Client: The target is GEO12082p1, from Drosophila.

Target sequence: MFRRTNADPVIRQFILRTAVLNYLGKSLREQYNEYCLLRTQHENIRLKTASDQELEDLPTLSELFEMQQLKTAATHRLLMREYQELLAYMMDKSDLWDSQEYFKAKSALGAAIHNLRVCAPTKPMD

Starting minibinder: EEEEEEEEEEEEEIEEEVDEFMEKMMSIIDKKLAAAIANGSSSTAVYRFILKVMDRPMKKFLKFFDKINKEEEEEEEEEKQ

Computed backbone of the complex, before any changes:
């Protein structure tokens, strides 16, 4: 007979919100890496290290860089918001502090703030 | 031991549902970014619009999961009768 180990809605919310933070953190890291790559390619052309072919590709590269910059910034803000939401939720539900799910959520908060610090894209210009 | 395995399987199911939802959200963000850039919208306006559009689906997803959990409790009680 199955027992519902996650019958407590608060415990399921810890699991759910932890998974959201972890997904956003992974997505942010991947997007930030792509952002940095495109930024480097874009700067190389501007600094006149580019071949004739790279100069012809500049308008397309600039569009790709702008799109990646905006996507990464949006994901960064989403992670910040979900971090704040889970932190507030855990403070309100602190009587479950000794549950395994609470500890995992706390760990996810630590990872999220690290990703927010490390994977912050340059704000878009104009 | 068996209880521990069931907890891990349930947690994995939740994580898979989160992954599916988040993938859909990221796809929506990609589509809206492409459309906004094609329309010449400013970067700041696009950024704020994406954040605003994503708030409601996120909150709805989290609340929907609580509703499913409650329905499962009711079904178990009915089976025991």
């Amino acid at each position: 007979m199955f027992r519902r180990t996650n019958a407590d809605p608060v415990i399921r919310q810890f699991i759910l919100r932890t998974a959201v933070l972890n997904y956003l953190g992974k997505s942010l890291r991947e997007q930030y890496n792509e952002y940095c790559l495109l930024r480097t390619q874009h700067e190389n052309i501007r600094l006149k290290t580019a071949s004739d072919q790279e100069l012809e590709d500049l308008p397309t590269l600039s569009e790709l860089f702008e799109m990646q910059q905006l996507k990464t910034a949006a994901t960064h803000r989403l992670l910040m918001r979900e971090y704040q939401e889970l932190l507030a939720y855990m403070m309100d539900k602190s009587d479950l502090w000794d549950s395994q799910e609470y500890f995992k959520a706390k760990s996810a908060l630590g990872a999220a703030i690290h990703n927010l610090r490390v994977c912050a894209p340059t704000k878009p210009m104009d | 031991e068996e209880e521990e395995e069931e907890e891990e399987e349930e947690e994995e199911e939740i994580e898979e549902e989160v992954d599916e939802f988040m993938e859909k959200m990221m796809s929506i963000i990609d589509k809206k970014l492409a459309a906004a850039i094609a329309n010449g919208s400013s970067s700041t306006a696009v950024y704020r619009f994406i954040l605003k559009v994503m708030d409601r689906p996120m909150k709805k997803f989290l609340k929907f999961f609580d509703k499913i959990n409650k329905e499962e409790e009711e079904e178990e009680e009915e089976e025991k009768q």

Consultant: All structures and binding outcomes here come from computational prediction rather than measurement.

Client: What does Glu7 to Asp do in the binder's first helix?

Consultant: The mutant is level with the parent by the score. Glu7 has no stable contact, and the shorter acid only grazes target Asn6, so we keep the parent.

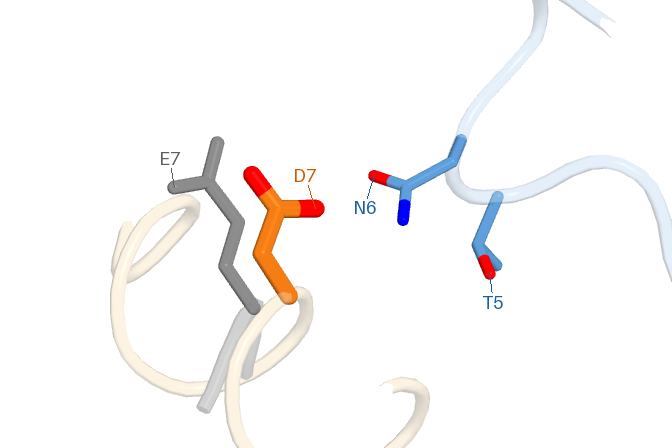
Glu7 to Asp near target Thr5 and Asn6, with the old side chain gray, the new one orange and target residues blue. Only one of the repeated predictions is pictured each time, with dashes for its possible hydrogen bonds; the discussion ignores those that don't recur across predictions.

Client: And Asp19 to Ile, in the same helix?

Consultant: The score is essentially unchanged, so Asp19 stays. Both side chains rest against target Tyr23, suggesting that this contact does not need a charge.

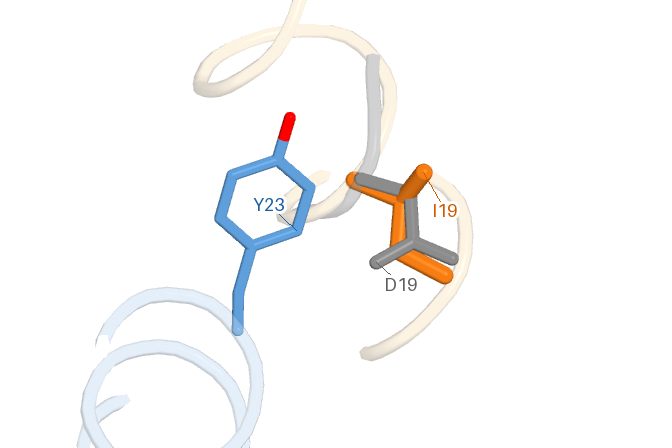
Asp19 to Ile beside target Tyr23.

Client: What about Leu51 to Asp, in the second helix?

Consultant: It ties with the parent, which we keep. Leucine packs against target Ala74 and Arg77. Aspartate gives up Ala74 but forms salt bridges with target Arg77 and Arg81, while binder Ser43 loses its hydrogen bond to target Glu66. The gains and losses may cancel.

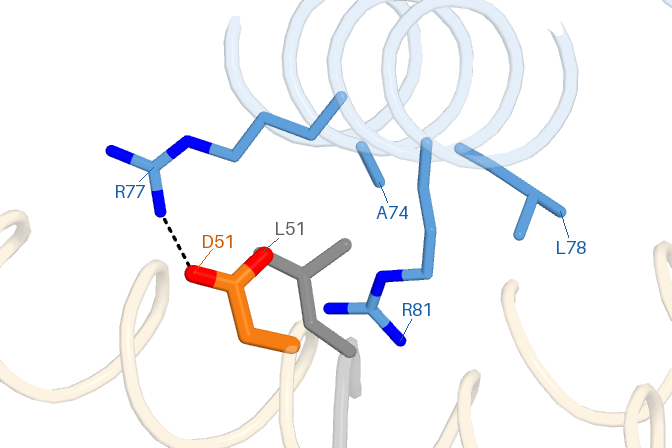
Leu51 to Asp with target Ala74, Arg77, Leu78 and Arg81.

Client: Suppose we reverse a charge, with Glu6 to Arg?

Consultant: The two are equivalent by the score, and Glu6 stays. Arginine loses the glutamate's packing against target Phe2, so that contact near the binder's tip looks dispensable.

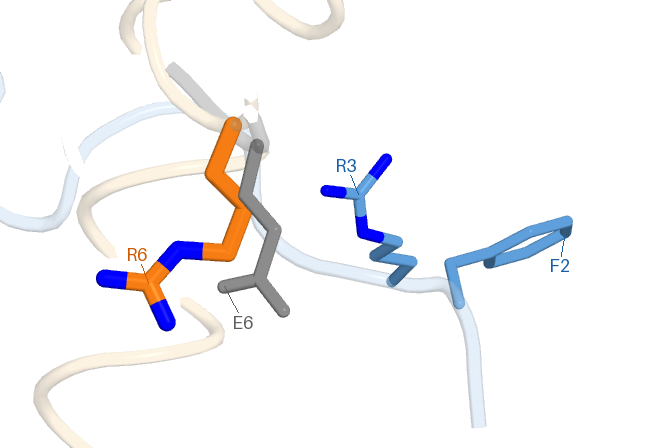
Glu6 to Arg near target Phe2 and Arg3.

Client: How does Ile37 to Val fare, late in the first helix?

Consultant: It is on a par with the parent and is set aside. Valine is one carbon smaller but still reaches target Glu63 and Met67, as isoleucine does.

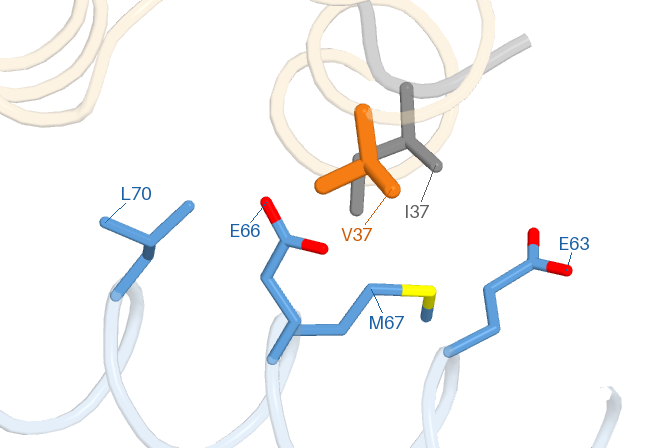
Ile37 to Val with target Glu63, Glu66, Met67 and Leu70.

Client: And Tyr47 to Phe, in the second helix?

Consultant: It is neither superior nor inferior, so Tyr47 remains. The ring keeps target Ala73 and trades Ala74 for Leu70. This nonpolar patch apparently has little need of the hydroxyl.

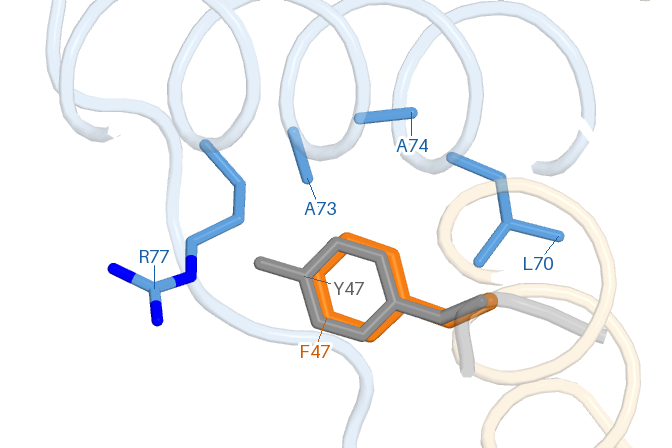
Tyr47 to Phe with target Leu70, Ala73, Ala74 and Arg77.

Client: What happens with Glu7 to Leu?

Consultant: The score barely moves, and the parent stands. Where glutamate has no lasting partner, leucine only brushes target Ile11, Ile15 and Glu101, probably too lightly to benefit from being hydrophobic.

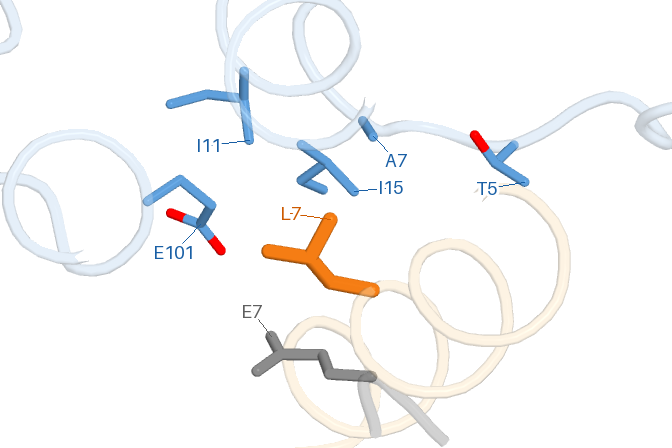
Glu7 to Leu near target Ile11, Ile15 and Glu101.

Client: What about Glu76 to Val, toward the end of the second helix?

Consultant: That is a draw by the score, so we leave it. Glutamate lies against target Arg4 and valine has no consistent contact, which suggests this end contributes little.

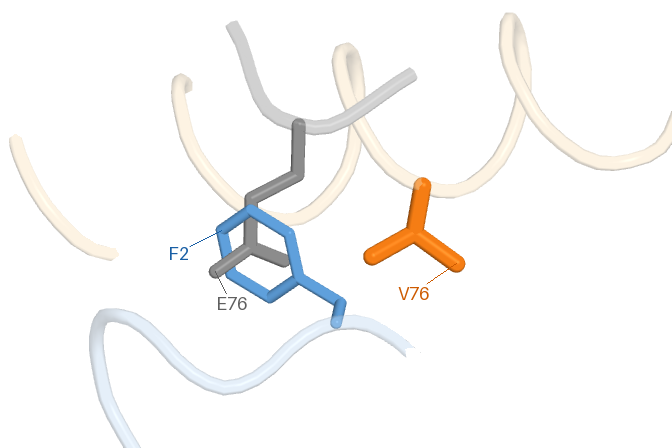
Glu76 to Val near target Phe2, with the old binder overlaid on the new pose.

Client: And Glu23 to Gln, in the first helix?

Consultant: The mutant matches the parent and is not adopted. The amide packs against target Tyr23 as the similarly shaped acid does, so charge seems unimportant here.

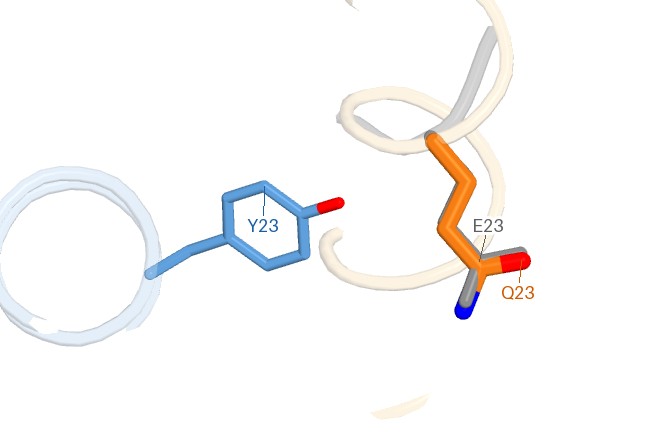
Glu23 to Gln beside target Tyr23.

Client: One turn along, what does Met26 to His do?

Consultant: It is inferior by the score, so Met26 stays. Methionine lightly touches target Tyr23, Leu24, Ser27, Gln31 and Thr75, whereas histidine grazes only Gln31 and Lys71. Binder Glu23 also loses target Tyr23, and binder Leu33 loses target Leu70. A flexible, nonpolar chain probably fits this space better than a rigid, polar ring.

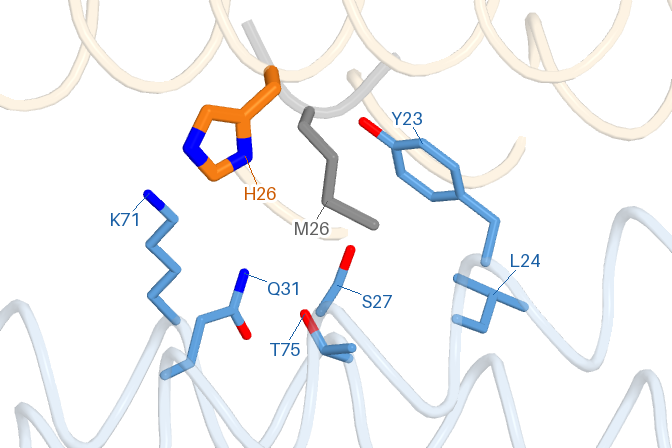
Met26 to His among target Tyr23, Leu24, Ser27, Gln31, Lys71 and Thr75.

Client: How about Asp30 to Glu, another turn along?

Consultant: It comes out even, and we keep Asp30. Both acids form a salt bridge with target Lys71. The longer one also packs against that lysine, with no apparent net benefit.

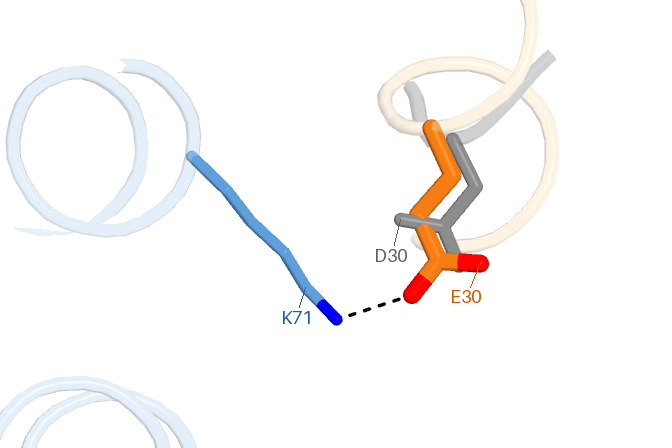
Asp30 to Glu beside target Lys71.

Client: And Ile14 to Val, earlier in that helix?

Consultant: By the score this mutant is inferior, and it is dropped. Valine retains target Ile15 and Leu16 and adds Phe2, so the contacts do not readily explain the decline. The smaller side chain may fill this hydrophobic patch less snugly.

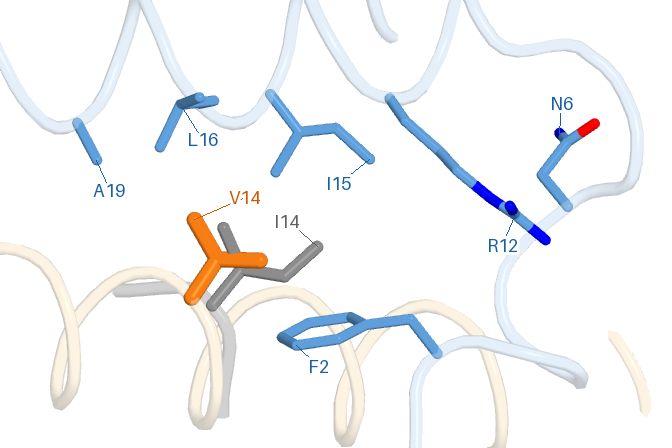
Ile14 to Val with target Phe2, Arg12, Ile15, Leu16 and Ala19.

Client: What does Asn69 to Lys do in the second helix?

Consultant: It is superior by the score and becomes the parent. Both side chains pack against target Arg12. Binder Asp66 gains a salt bridge to that arginine, while binder Glu72 loses one to target Arg4. Lysine cannot pair with arginine by charge, so the benefit may come from its long carbon chain, its greater helix preference or the rearranged neighbors.

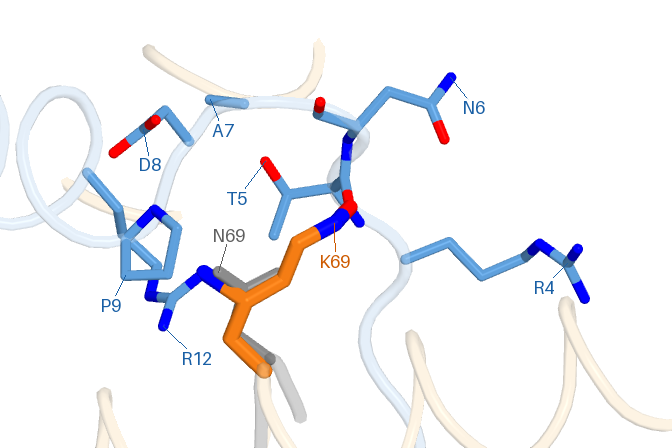
Asn69 to Lys near target Arg4, Asn6, Pro9 and Arg12.

Client: With Lys69 in place, what about Glu76 to Asn?

Consultant: It is level with the new parent, which we retain. Glutamate now only skims target Arg4, and asparagine holds no contact. As with valine, the position appears tolerant.

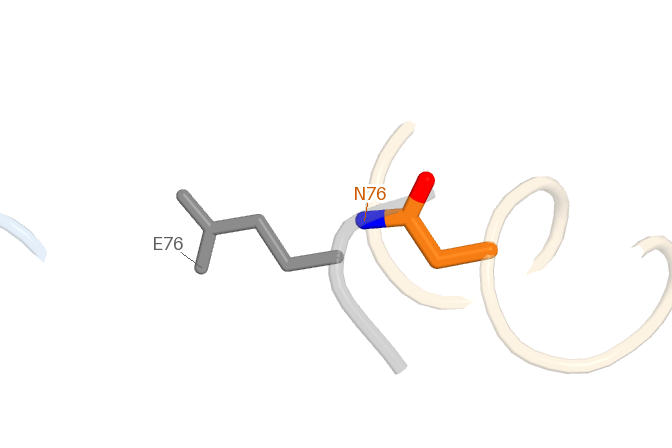
Glu76 to Asn, with the old binder overlaid on the new pose and no target residue close enough to draw.

Client: And Glu6 to Gln?

Consultant: The score shows no real difference, so Glu6 remains. In this parent, neither side chain engages the target consistently, which fits the earlier tolerance of arginine.

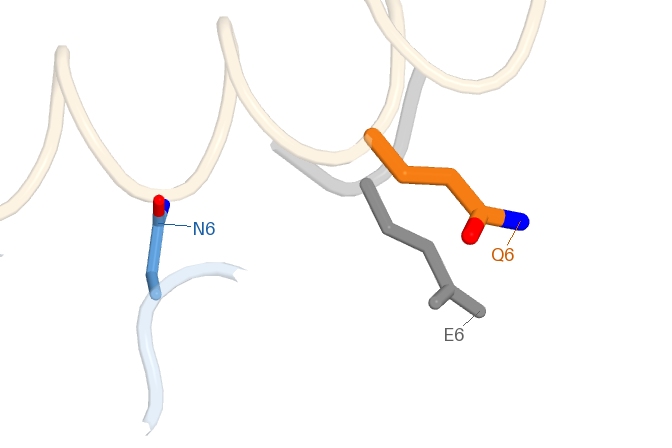
Glu6 to Gln near target Asn6.

Client: What comes of Ile28 to Asp, in the first helix?

Consultant: This mutant is superior by the score, and we carry it forward with Lys69. Neither residue has a stable target contact. Elsewhere, binder Met54 gains packing against target Ala74 and Thr75, while binder Ser43 loses target Pro124 and binder Leu51 loses target Leu78. The effect is presumably indirect, perhaps a shift in how the helices sit.

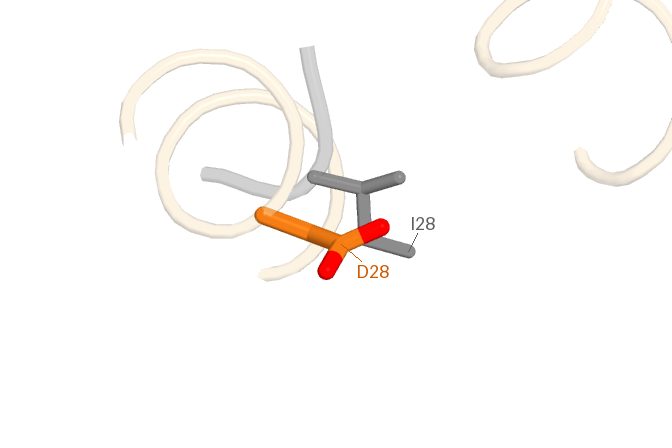
Ile28 to Asp, with no target residue close enough to draw.

Client: How does Phe65 to Leu fare in the second helix?

Consultant: It is far inferior by the score, so Phe65 stays. Leucine still meets target Leu16, and binder Val18 now does too, but binder Leu62 loses target Arg17 and binder Asp66 loses its packing on target Gln13. The broad aromatic ring may seat this stretch of helix in a way leucine cannot.

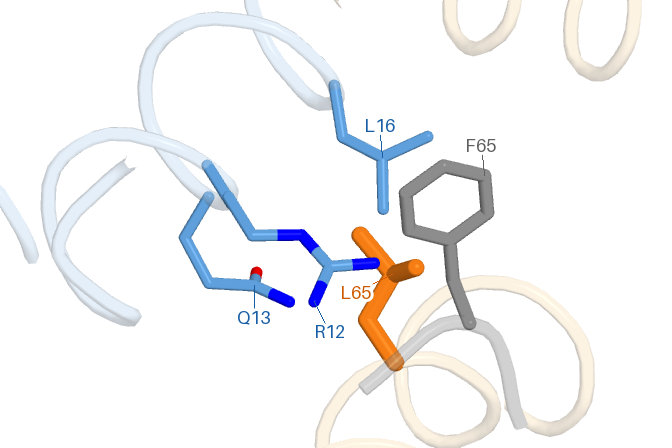
Phe65 to Leu with target Arg12, Gln13 and Leu16.

Client: And Pro57 to Leu, in the same helix?

Consultant: The score rates it superior, and it becomes the parent. Neither residue holds a target contact, so the interface offers no direct explanation. Proline lacks the backbone hydrogen a helix uses for bonding, and leucine may steady the helix that carries binder Met54 and Met58.

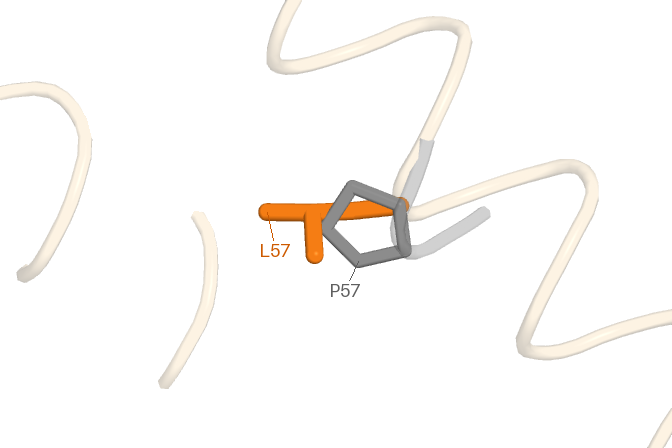
Pro57 to Leu, with no target residue close enough to draw.

Client: Which design is best overall?

Consultant: The one combining Asn69 to Lys, Ile28 to Asp and Pro57 to Leu. It is far superior to the start by the score, and its interface is predicted with confidence.

Final sequence: EEEEEEEEEEEEEIEEEVDEFMEKMMSDIDKKLAAAIANGSSSTAVYRFILKVMDRLMKKFLKFFDKIKKEEEEEEEEEKQ

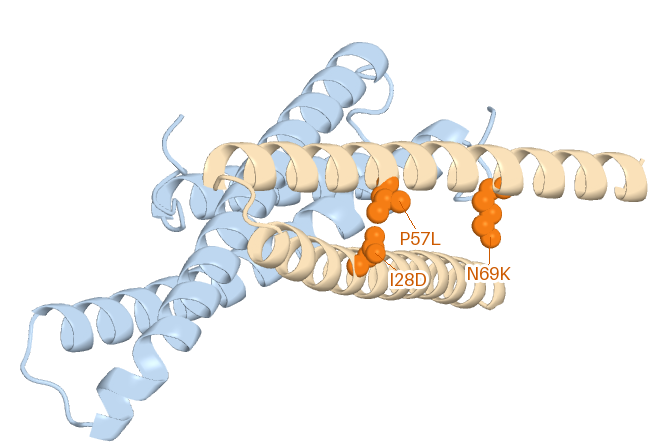
The final complex, with the target pale blue, the binder pale orange and side chains that differ from the start as orange spheres.

Client: So what does this target want from a binder?

Consultant: The predictions favor two helices presenting nonpolar side chains to two neighboring surfaces. Binder Ile14, Val18, Met22, Met58, Phe61, Leu62 and Phe65 cover the target stretch from Arg12 to Leu24, with several converging on Leu16. Binder Leu33, Ile37, Val46, Tyr47, Leu51 and Met54 cover the stretch from Glu63 to Leu78. Many of these are never mutated here, so their role rests on modelled contacts alone.

Around them, the model pairs binder acids with target bases: Glu11 with Lys104, Asp30 with Lys71, Asp55 with Arg81 and Glu73 with Arg12. Binder Ser43 hydrogen-bonds to target Glu66.

On the binder, the predictions favor the aromatic ring at 65, isoleucine at 14, methionine at 26 and lysine at 69. Away from the interface, they favor aspartate at 28 and leucine at 57. Positions 6, 7, 19, 23, 30, 37, 47, 51 and 76 accept the substitutions tried without gain. For predicted binding, avoid valine at 14, histidine at 26, proline at 57 and, above all, leucine in place of Phe65.